Nanobody design against a sigma factor from Eubacteriales

Target sigma factor sequence (possibly a single domain): MNREEEIRLVRKAVRGNPDAYGQLIRQYQEYLYRMAFLQMKNEQDALDLVGSVILKGYQNIKDLKNPEWFKTWICLHRRVPDPLCQNRVRRTVLRRVPHRRHRESLS

Starting nanobody, numbered sequentially rather than by an antibody scheme: QVQLVESGGGLVQPGGRLRLSCAASGFTSRIIVMQWYRQSPGTERELVAAILGSGRSTDYGDSVKGRFTISRDNAKTTVYLEMNSLKPEDTATYYCSALALSGYYWGRGTQVTVSS

Folding the sequences together gives this model.
């Protein structure tokens, strides 16, 4: 799935579309499981954590402001801590100055 | 091949009850979450109920709390939705879904109609 397709799915999921959310989760569930297993050291506990993250993500995705940050956002639900993923993405993405697009559309 | 087959839908009067079943087959890895969604024409699907594959936790949509119960058969990856005190607003196609490491799967749906 390319980035533009992912952004379209994220926008649909933000509006409550469960099929779009499910397609996004298909891209990330193996990654989430690996990170959950590193934390939990137990297969069933890791699976429960991934399930909880995905359920909470569905309930809260309406609050995602920038579709390009979906991966960071799903990681930051604090249920799948990957220090390398969360720290690197947090430092890179969150330090930028967002929200300038509305003022640049005067041409 | 992974399959989810819903059954138990039908026509029922307001205040009535129905029990939906979802039989899961063909999974080669453990199911992480099973869920029920519903959709009325012209709307997006909404979450009705969810249960962890371990059975340790359940969750419900606000409009069905206290009226619907999700449960599963320990021996046969089958999930149930017990629906009580049904209202016309509950009329929808009800879909079973399952999350496993292999993917996120949907059934074909079963119709529930609540009408006088």
């Amino acid at each position: 799935m390319n980035r533009e397709e992912e952004i379209r799915l994220v926008r649909k999921a933000v509006r409550g579309n469960p099929d779009a959310y499910g397609q996004l989760i298909r891209q990330y569930q193996e990654y989430l499981y690996r990170m959950a297993f590193l934390q939990m050291k137990n297969e069933q506990d890791a699976l429960d954590l991934v399930g909880s993250v995905i359920l909470k993500g569905y309930q809260n995705i309406k609050d995602l402001k920038n579709p390009e940050w979906f991966k960071t956002w799903i990681c930051l639900h604090r249920r799948v801590p990957d220090p390398l993923c969360q720290n690197r993405v947090r430092r890179t993405v969150l330090r930028r100055v967002p929200h300038r697009r509305h003022r640049e559309s005067l041409s | 091949q992974v399959q989810l087959v819903e059954s138990g839908g039908g026509l029922v009067q307001p205040g009535g009850r129905l029990r939906l079943s979802c039989a899961a087959s063909g999974f080669t890895s453990r199911i992480i979450v099973m869920q029920w969604y519903r959709q009325s024409p012209g709307t997006e699907r909404e979450l009705v109920a969810a249960i962890l594959g371990s059975g340790r936790s359940t969750d419900y949509g606000d409009s069905v709390k206290g009226r619907f119960t999700i449960s599963r058969d320990n021996a046969k990856t089958t999930v149930y939705l017990e629906m009580n005190s049904l209202k016309p607003e509950d009329t929808a196609t009800y879909y079973c879904s399952a999350l496993a490491l292999s993917g996120y799967y949907w059934g074909r749906g079963t119709q529930v109609t609540v009408s006088s």

All structures and binding effects described here are computed predictions, not measurements.

1. With S54A and R56Q, predicted affinity falls far below that of the starting design, which is retained. In the original CDR2, Ser54 rests against target Gln44 and hydrogen-bonds to Asp48, while binder Arg56 forms salt bridges with target Asp45 and Asp48. The variant yields no reliable binding arrangement, plausibly because this acidic patch loses both a hydroxyl and a positive partner.

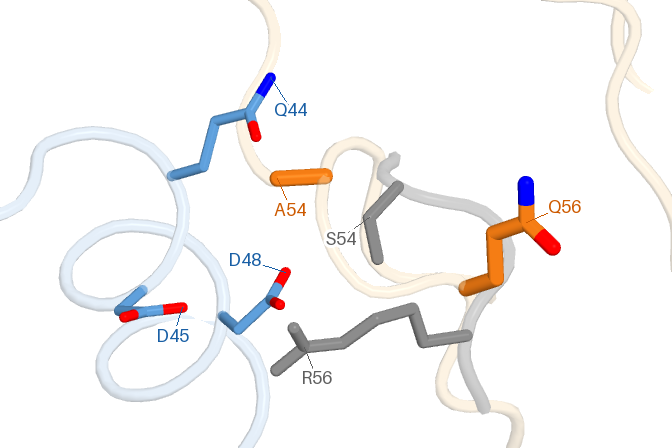
S54A and R56Q beside target Gln44, Asp45 and Asp48, with old side chains gray, new ones orange and target residues blue. In every panel, a dashed line is a polar contact in that particular model; only those that persist from model to model count as bonds in the text.

2. The G103D variant is predicted to engage the target more strongly and becomes the best design so far. Gly103 in CDR3 only grazes target Gln29, whereas aspartate lies against target Arg26 and forms a salt bridge, the likely source of the gain. Elsewhere, binder Arg30 gains a salt bridge to target Glu43, and binder Ile32 leaves target Leu47.

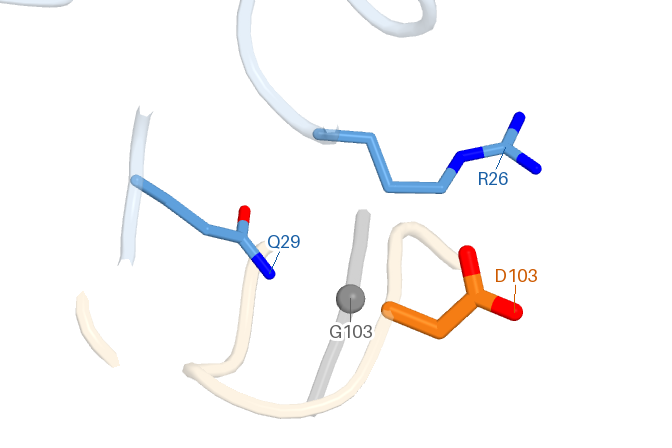
G103D beside target Arg26 and Gln29.

3. Following D103G and Y104I, the binder is expected to bind less tightly, so neither is kept. Isoleucine at 104 still touches target Gly22, but glycine at 103 gives up the salt bridge to target Arg26. That loss probably contributes, although the replacements are not separated here.

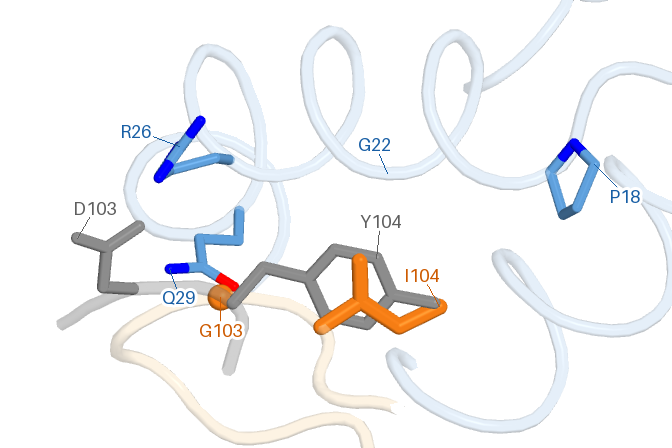
D103G and Y104I near target Pro18, Gly22, Arg26 and Gln29.

4. In silico, L99Y improves affinity greatly over the best design so far and is carried forward. Leu99 in CDR3 sits against target Ile25 and Ile54; tyrosine keeps these contacts and also reaches Gly22. Glycine leaves a helix surface open, and the broad ring may cover it better.

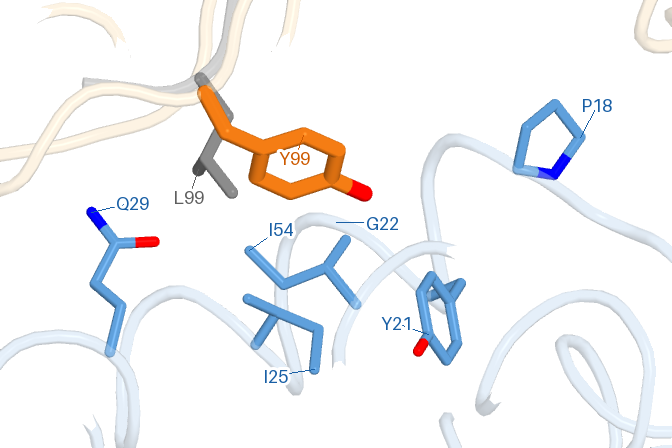
L99Y among target residues including Gly22, Ile25 and Ile54.

5. The variant with A50D and D59Q engages the target less strongly in the model and is dropped. Both CDR2 positions keep their partners, 50 touching target Leu55 and 59 hydrogen-bonding to target Gln59, but framework Tyr37 loses target Tyr58. Placing a carboxylate against leucine may be costly, though neither replacement is tested alone.

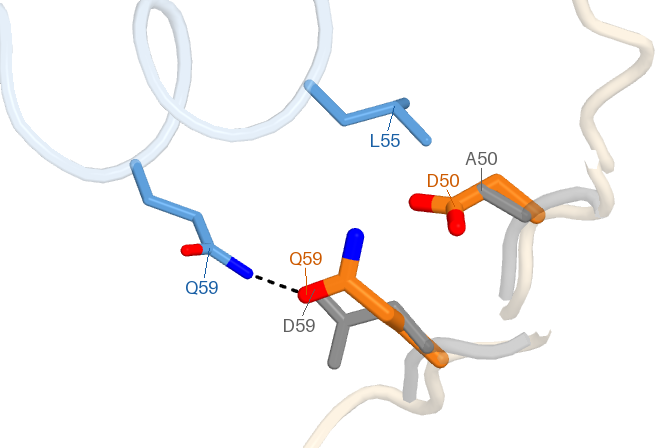
A50D and D59Q beside target Leu55 and Gln59.

6. After S54N and D103Y, binding is expected to be far weaker, and both are discarded. Binder Ser54 normally hydrogen-bonds to target Asp48, and binder Asp103 pairs with target Arg26, a charge interaction tyrosine cannot supply. No dependable complex emerges, so the new contacts are unknown.

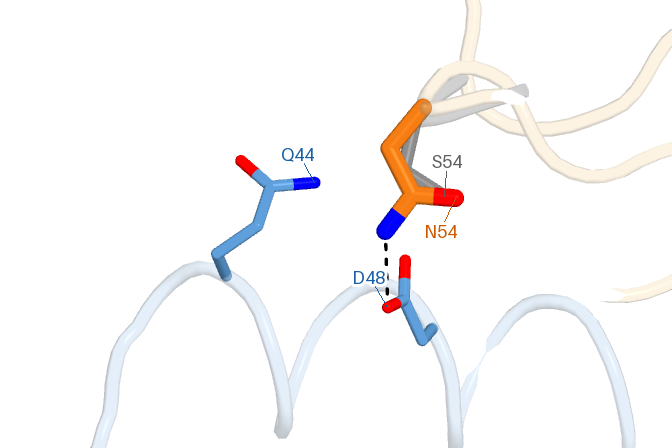
S54N beside target Gln44 and Asp48.

7. Computed affinity declines sharply with R56P and Y104Q, and neither is kept. Proline forfeits the salt bridges to target Asp45 and Asp48. Binder Tyr104 hydrogen-bonds to target Asp19 and lies along Gly22, Gln23 and Arg26, while glutamine merely brushes Pro18 and Gly22. Either loss could account for the decline.

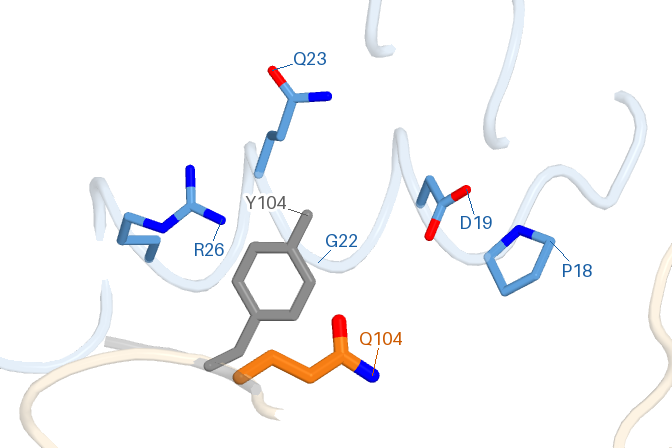
Y104Q near target Pro18, Asp19, Gly22, Gln23 and Arg26.

8. The I32F variant is predicted to engage the target about as strongly as the best design so far, so Ile32 stays. This CDR1 residue touches target Leu47 and Val50, and phenylalanine adds Gln29, Tyr33 and Ile54. However, binder Arg30 loses its hydrogen bond to target Gln44, and binder Asp103 fits less closely against target Arg26. These losses may cancel the wider contact.

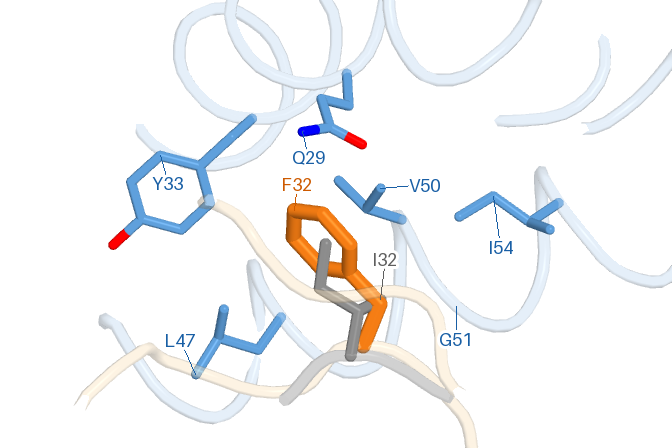
I32F among target residues including Gln29, Tyr33, Leu47, Val50 and Ile54.

9. Following S54D, the binder is expected to bind far less tightly, and serine is retained. The model finds no trustworthy arrangement for the complex. Serine hydrogen-bonds to target Asp48, so aspartate probably exchanges a donor for repulsion between like charges.

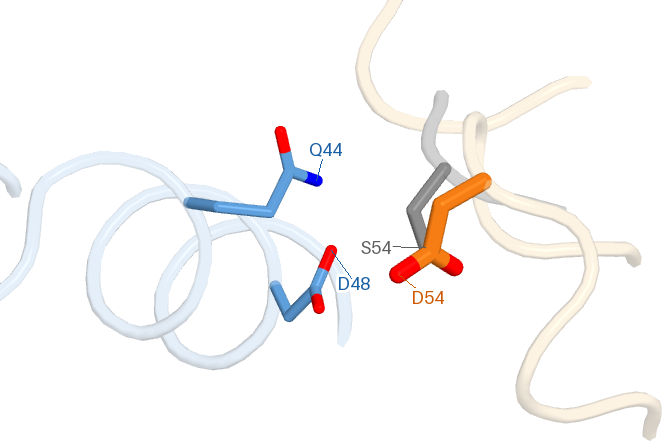
S54D beside target Gln44 and Asp48.

10. In silico, D59H leaves affinity roughly on par with the best design so far and is not adopted. Histidine preserves the hydrogen bond to target Gln59 and also leans against that residue. The position appears to tolerate another polar side chain without profiting from the extra contact.

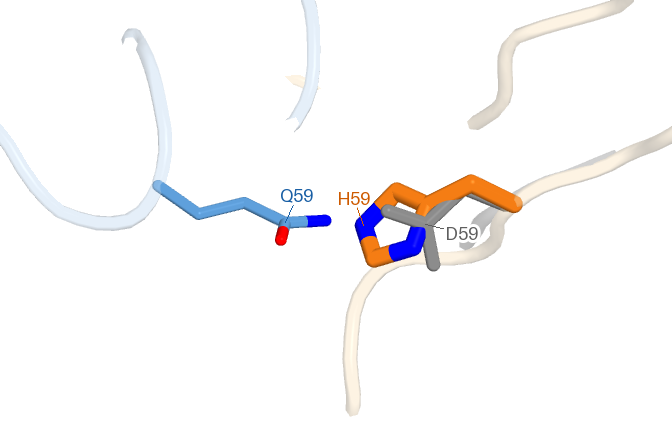
D59H beside target Gln59.

11. The L101Y variant engages the target less strongly in the model and is set aside. Leu101 in CDR3 nestles against target Tyr33 and Leu47. Tyrosine keeps the Tyr33 contact and the backbone hydrogen bond to target Gln29, but trades Leu47 for Glu30. The smaller aliphatic side chain seems to suit this hydrophobic spot better.

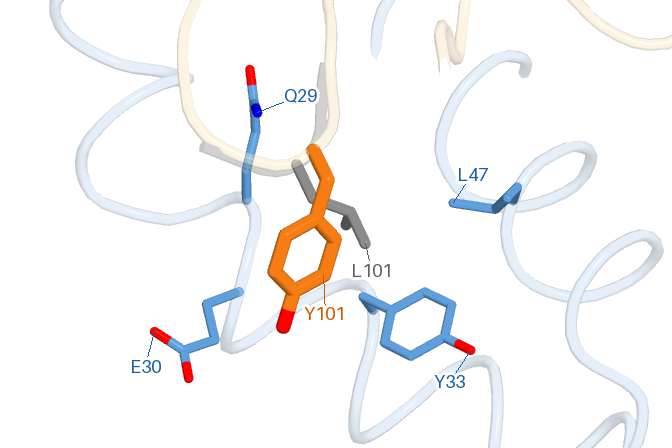
L101Y near target Gln29, Glu30, Tyr33 and Leu47.

12. With Y99K, the binder is predicted to hold the target much less tightly, so tyrosine remains. Lysine still touches target Ile54 and hydrogen-bonds to Gln29, but loses Gly22 and Ile25. Neighboring binder residues Ala100, Leu101 and Asp103 also lose contacts, suggesting that a flexible, charged side chain seats CDR3 poorly on this nonpolar surface.

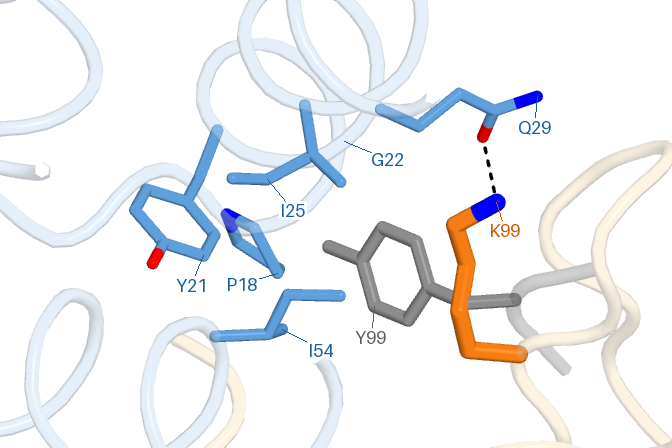
Y99K among target residues including Gly22, Ile25, Gln29 and Ile54.

13. Computed affinity drops steeply with L52F and A100G, and both are rejected. Leu52 in CDR2 contacts target Asp48 and Gly51, and phenylalanine extends to Ser52 and Leu55. Gly100 keeps alanine's backbone hydrogen bond to target Gln29. Yet binder Arg30 and Asp59 lose hydrogen bonds, and binder Val33 loses target Leu55. The ring may displace its neighbors, or glycine may loosen CDR3.

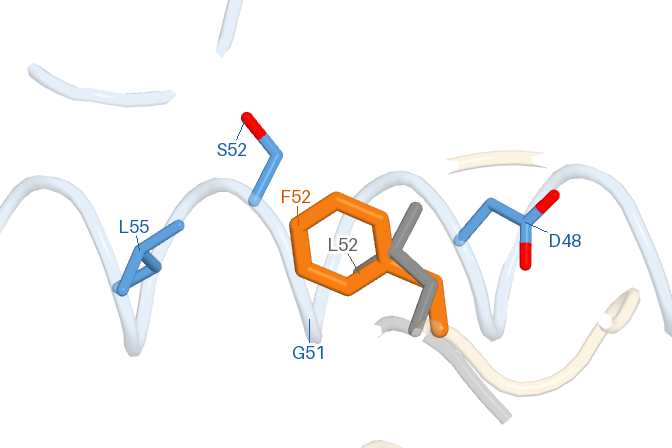
L52F near target Asp48, Gly51, Ser52 and Leu55.

14. The Y104E variant is predicted to engage the target far less strongly and is dropped. Glutamate only skims target Pro18 and Gly22, giving up tyrosine's hydrogen bonding to Asp19 and its fit along the helix. Framework Trp106 also loses target Pro18 and Asp19. The missing ring probably matters, and repulsion from Asp19 may add to the cost.

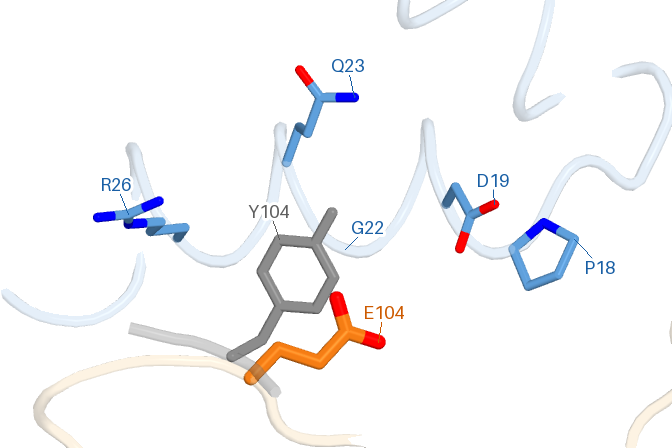
Y104E near target Pro18, Asp19, Gly22, Gln23 and Arg26.

15. Following S54N alone, the binder is expected to bind less tightly, and Ser54 stays. Asparagine still hydrogen-bonds to target Asp48 but rests on it instead of Gln44, and binder Arg56 loses its salt bridge to target Asp45. Size therefore seems to matter alongside hydrogen bonding. The decline is milder than in variant 6, suggesting that D103Y adds harm there.

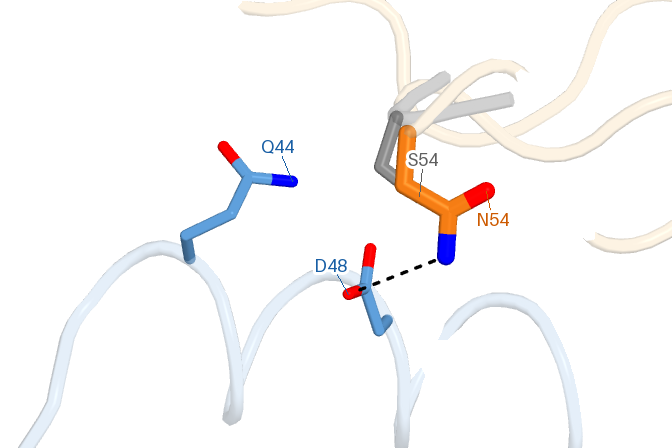
S54N beside target Gln44 and Asp48.

16. In silico, V33I and S102A together improve affinity over the best design so far, and both are carried forward. Like valine, Ile33 in CDR1 sits on target Gly51 and Leu55; like serine, Ala102 in CDR3 hardly reaches target Gln29 and Glu30. Binder Asp59 gains contact with target Leu55. These small differences do not clearly explain the gain, and neither replacement can be credited alone.

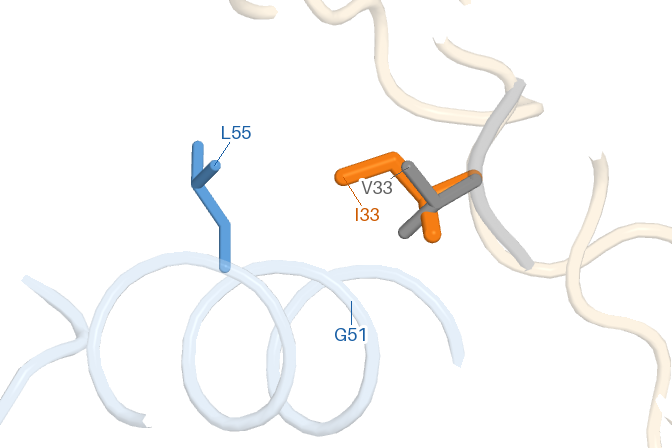
V33I beside target Gly51 and Leu55.

17. The Y99D variant engages the target much less strongly in the model and is discarded. Where tyrosine covers target Gly22, Ile25 and Ile54, aspartate makes only glancing contact, and binder Asp103 loses its backbone hydrogen bond to target Gln29. Taken with Y99K, this suggests that the site prefers a large, mostly nonpolar side chain to either charge.

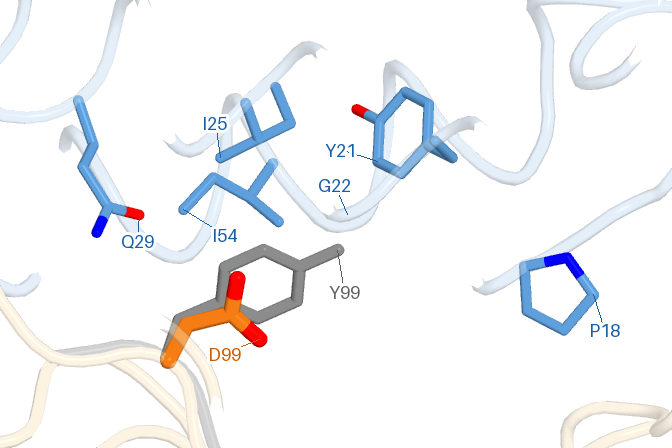
Y99D among target residues including Gly22, Ile25, Gln29 and Ile54.

The best design overall carries V33I, L99Y, S102A and G103D. It is predicted to bind far more strongly than the starting nanobody, and its interface is modelled with confidence.

Final sequence: QVQLVESGGGLVQPGGRLRLSCAASGFTSRIIIMQWYRQSPGTERELVAAILGSGRSTDYGDSVKGRFTISRDNAKTTVYLEMNSLKPEDTATYYCSAYALADYYWGRGTQVTVSS

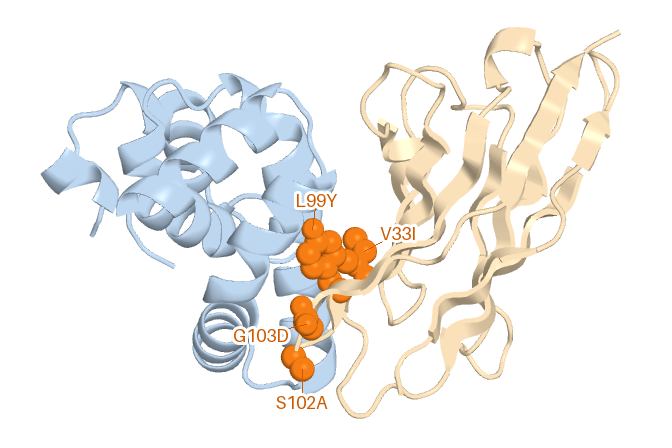
The whole final complex, with the target pale blue, the binder pale orange and side chains that differ from the start as orange spheres.

The predictions favor a CDR3 that combines aromatic packing with a complementary charge. Tyrosine at binder position 99 covers target Gly22, Ile25 and Ile54, and gives the largest predicted gain. Aspartate at 103 pairs with target Arg26, tyrosine at 104 lies along the same helix and hydrogen-bonds to target Asp19, and leucine at 101 fits target Tyr33 and Leu47.

In CDR2, they favor a small hydrogen-bond donor, Ser54, facing target Asp48. Arg56 complements target Asp45 and Asp48 and looks worth keeping, although it is only replaced alongside other changes. Near target Gly51 and Leu55, the favored design uses aliphatic side chains at binder positions 33, 50 and 52, with Ile33 accompanied by Ala102. There is some latitude for phenylalanine at 32 and histidine at 59.

The predictions argue against either charge at 99, an acid at 54 or 104, asparagine at 54 and tyrosine at 101. They also caution against bulk for its own sake: a larger side chain can touch more of the target with no predicted benefit when existing contacts are lost elsewhere.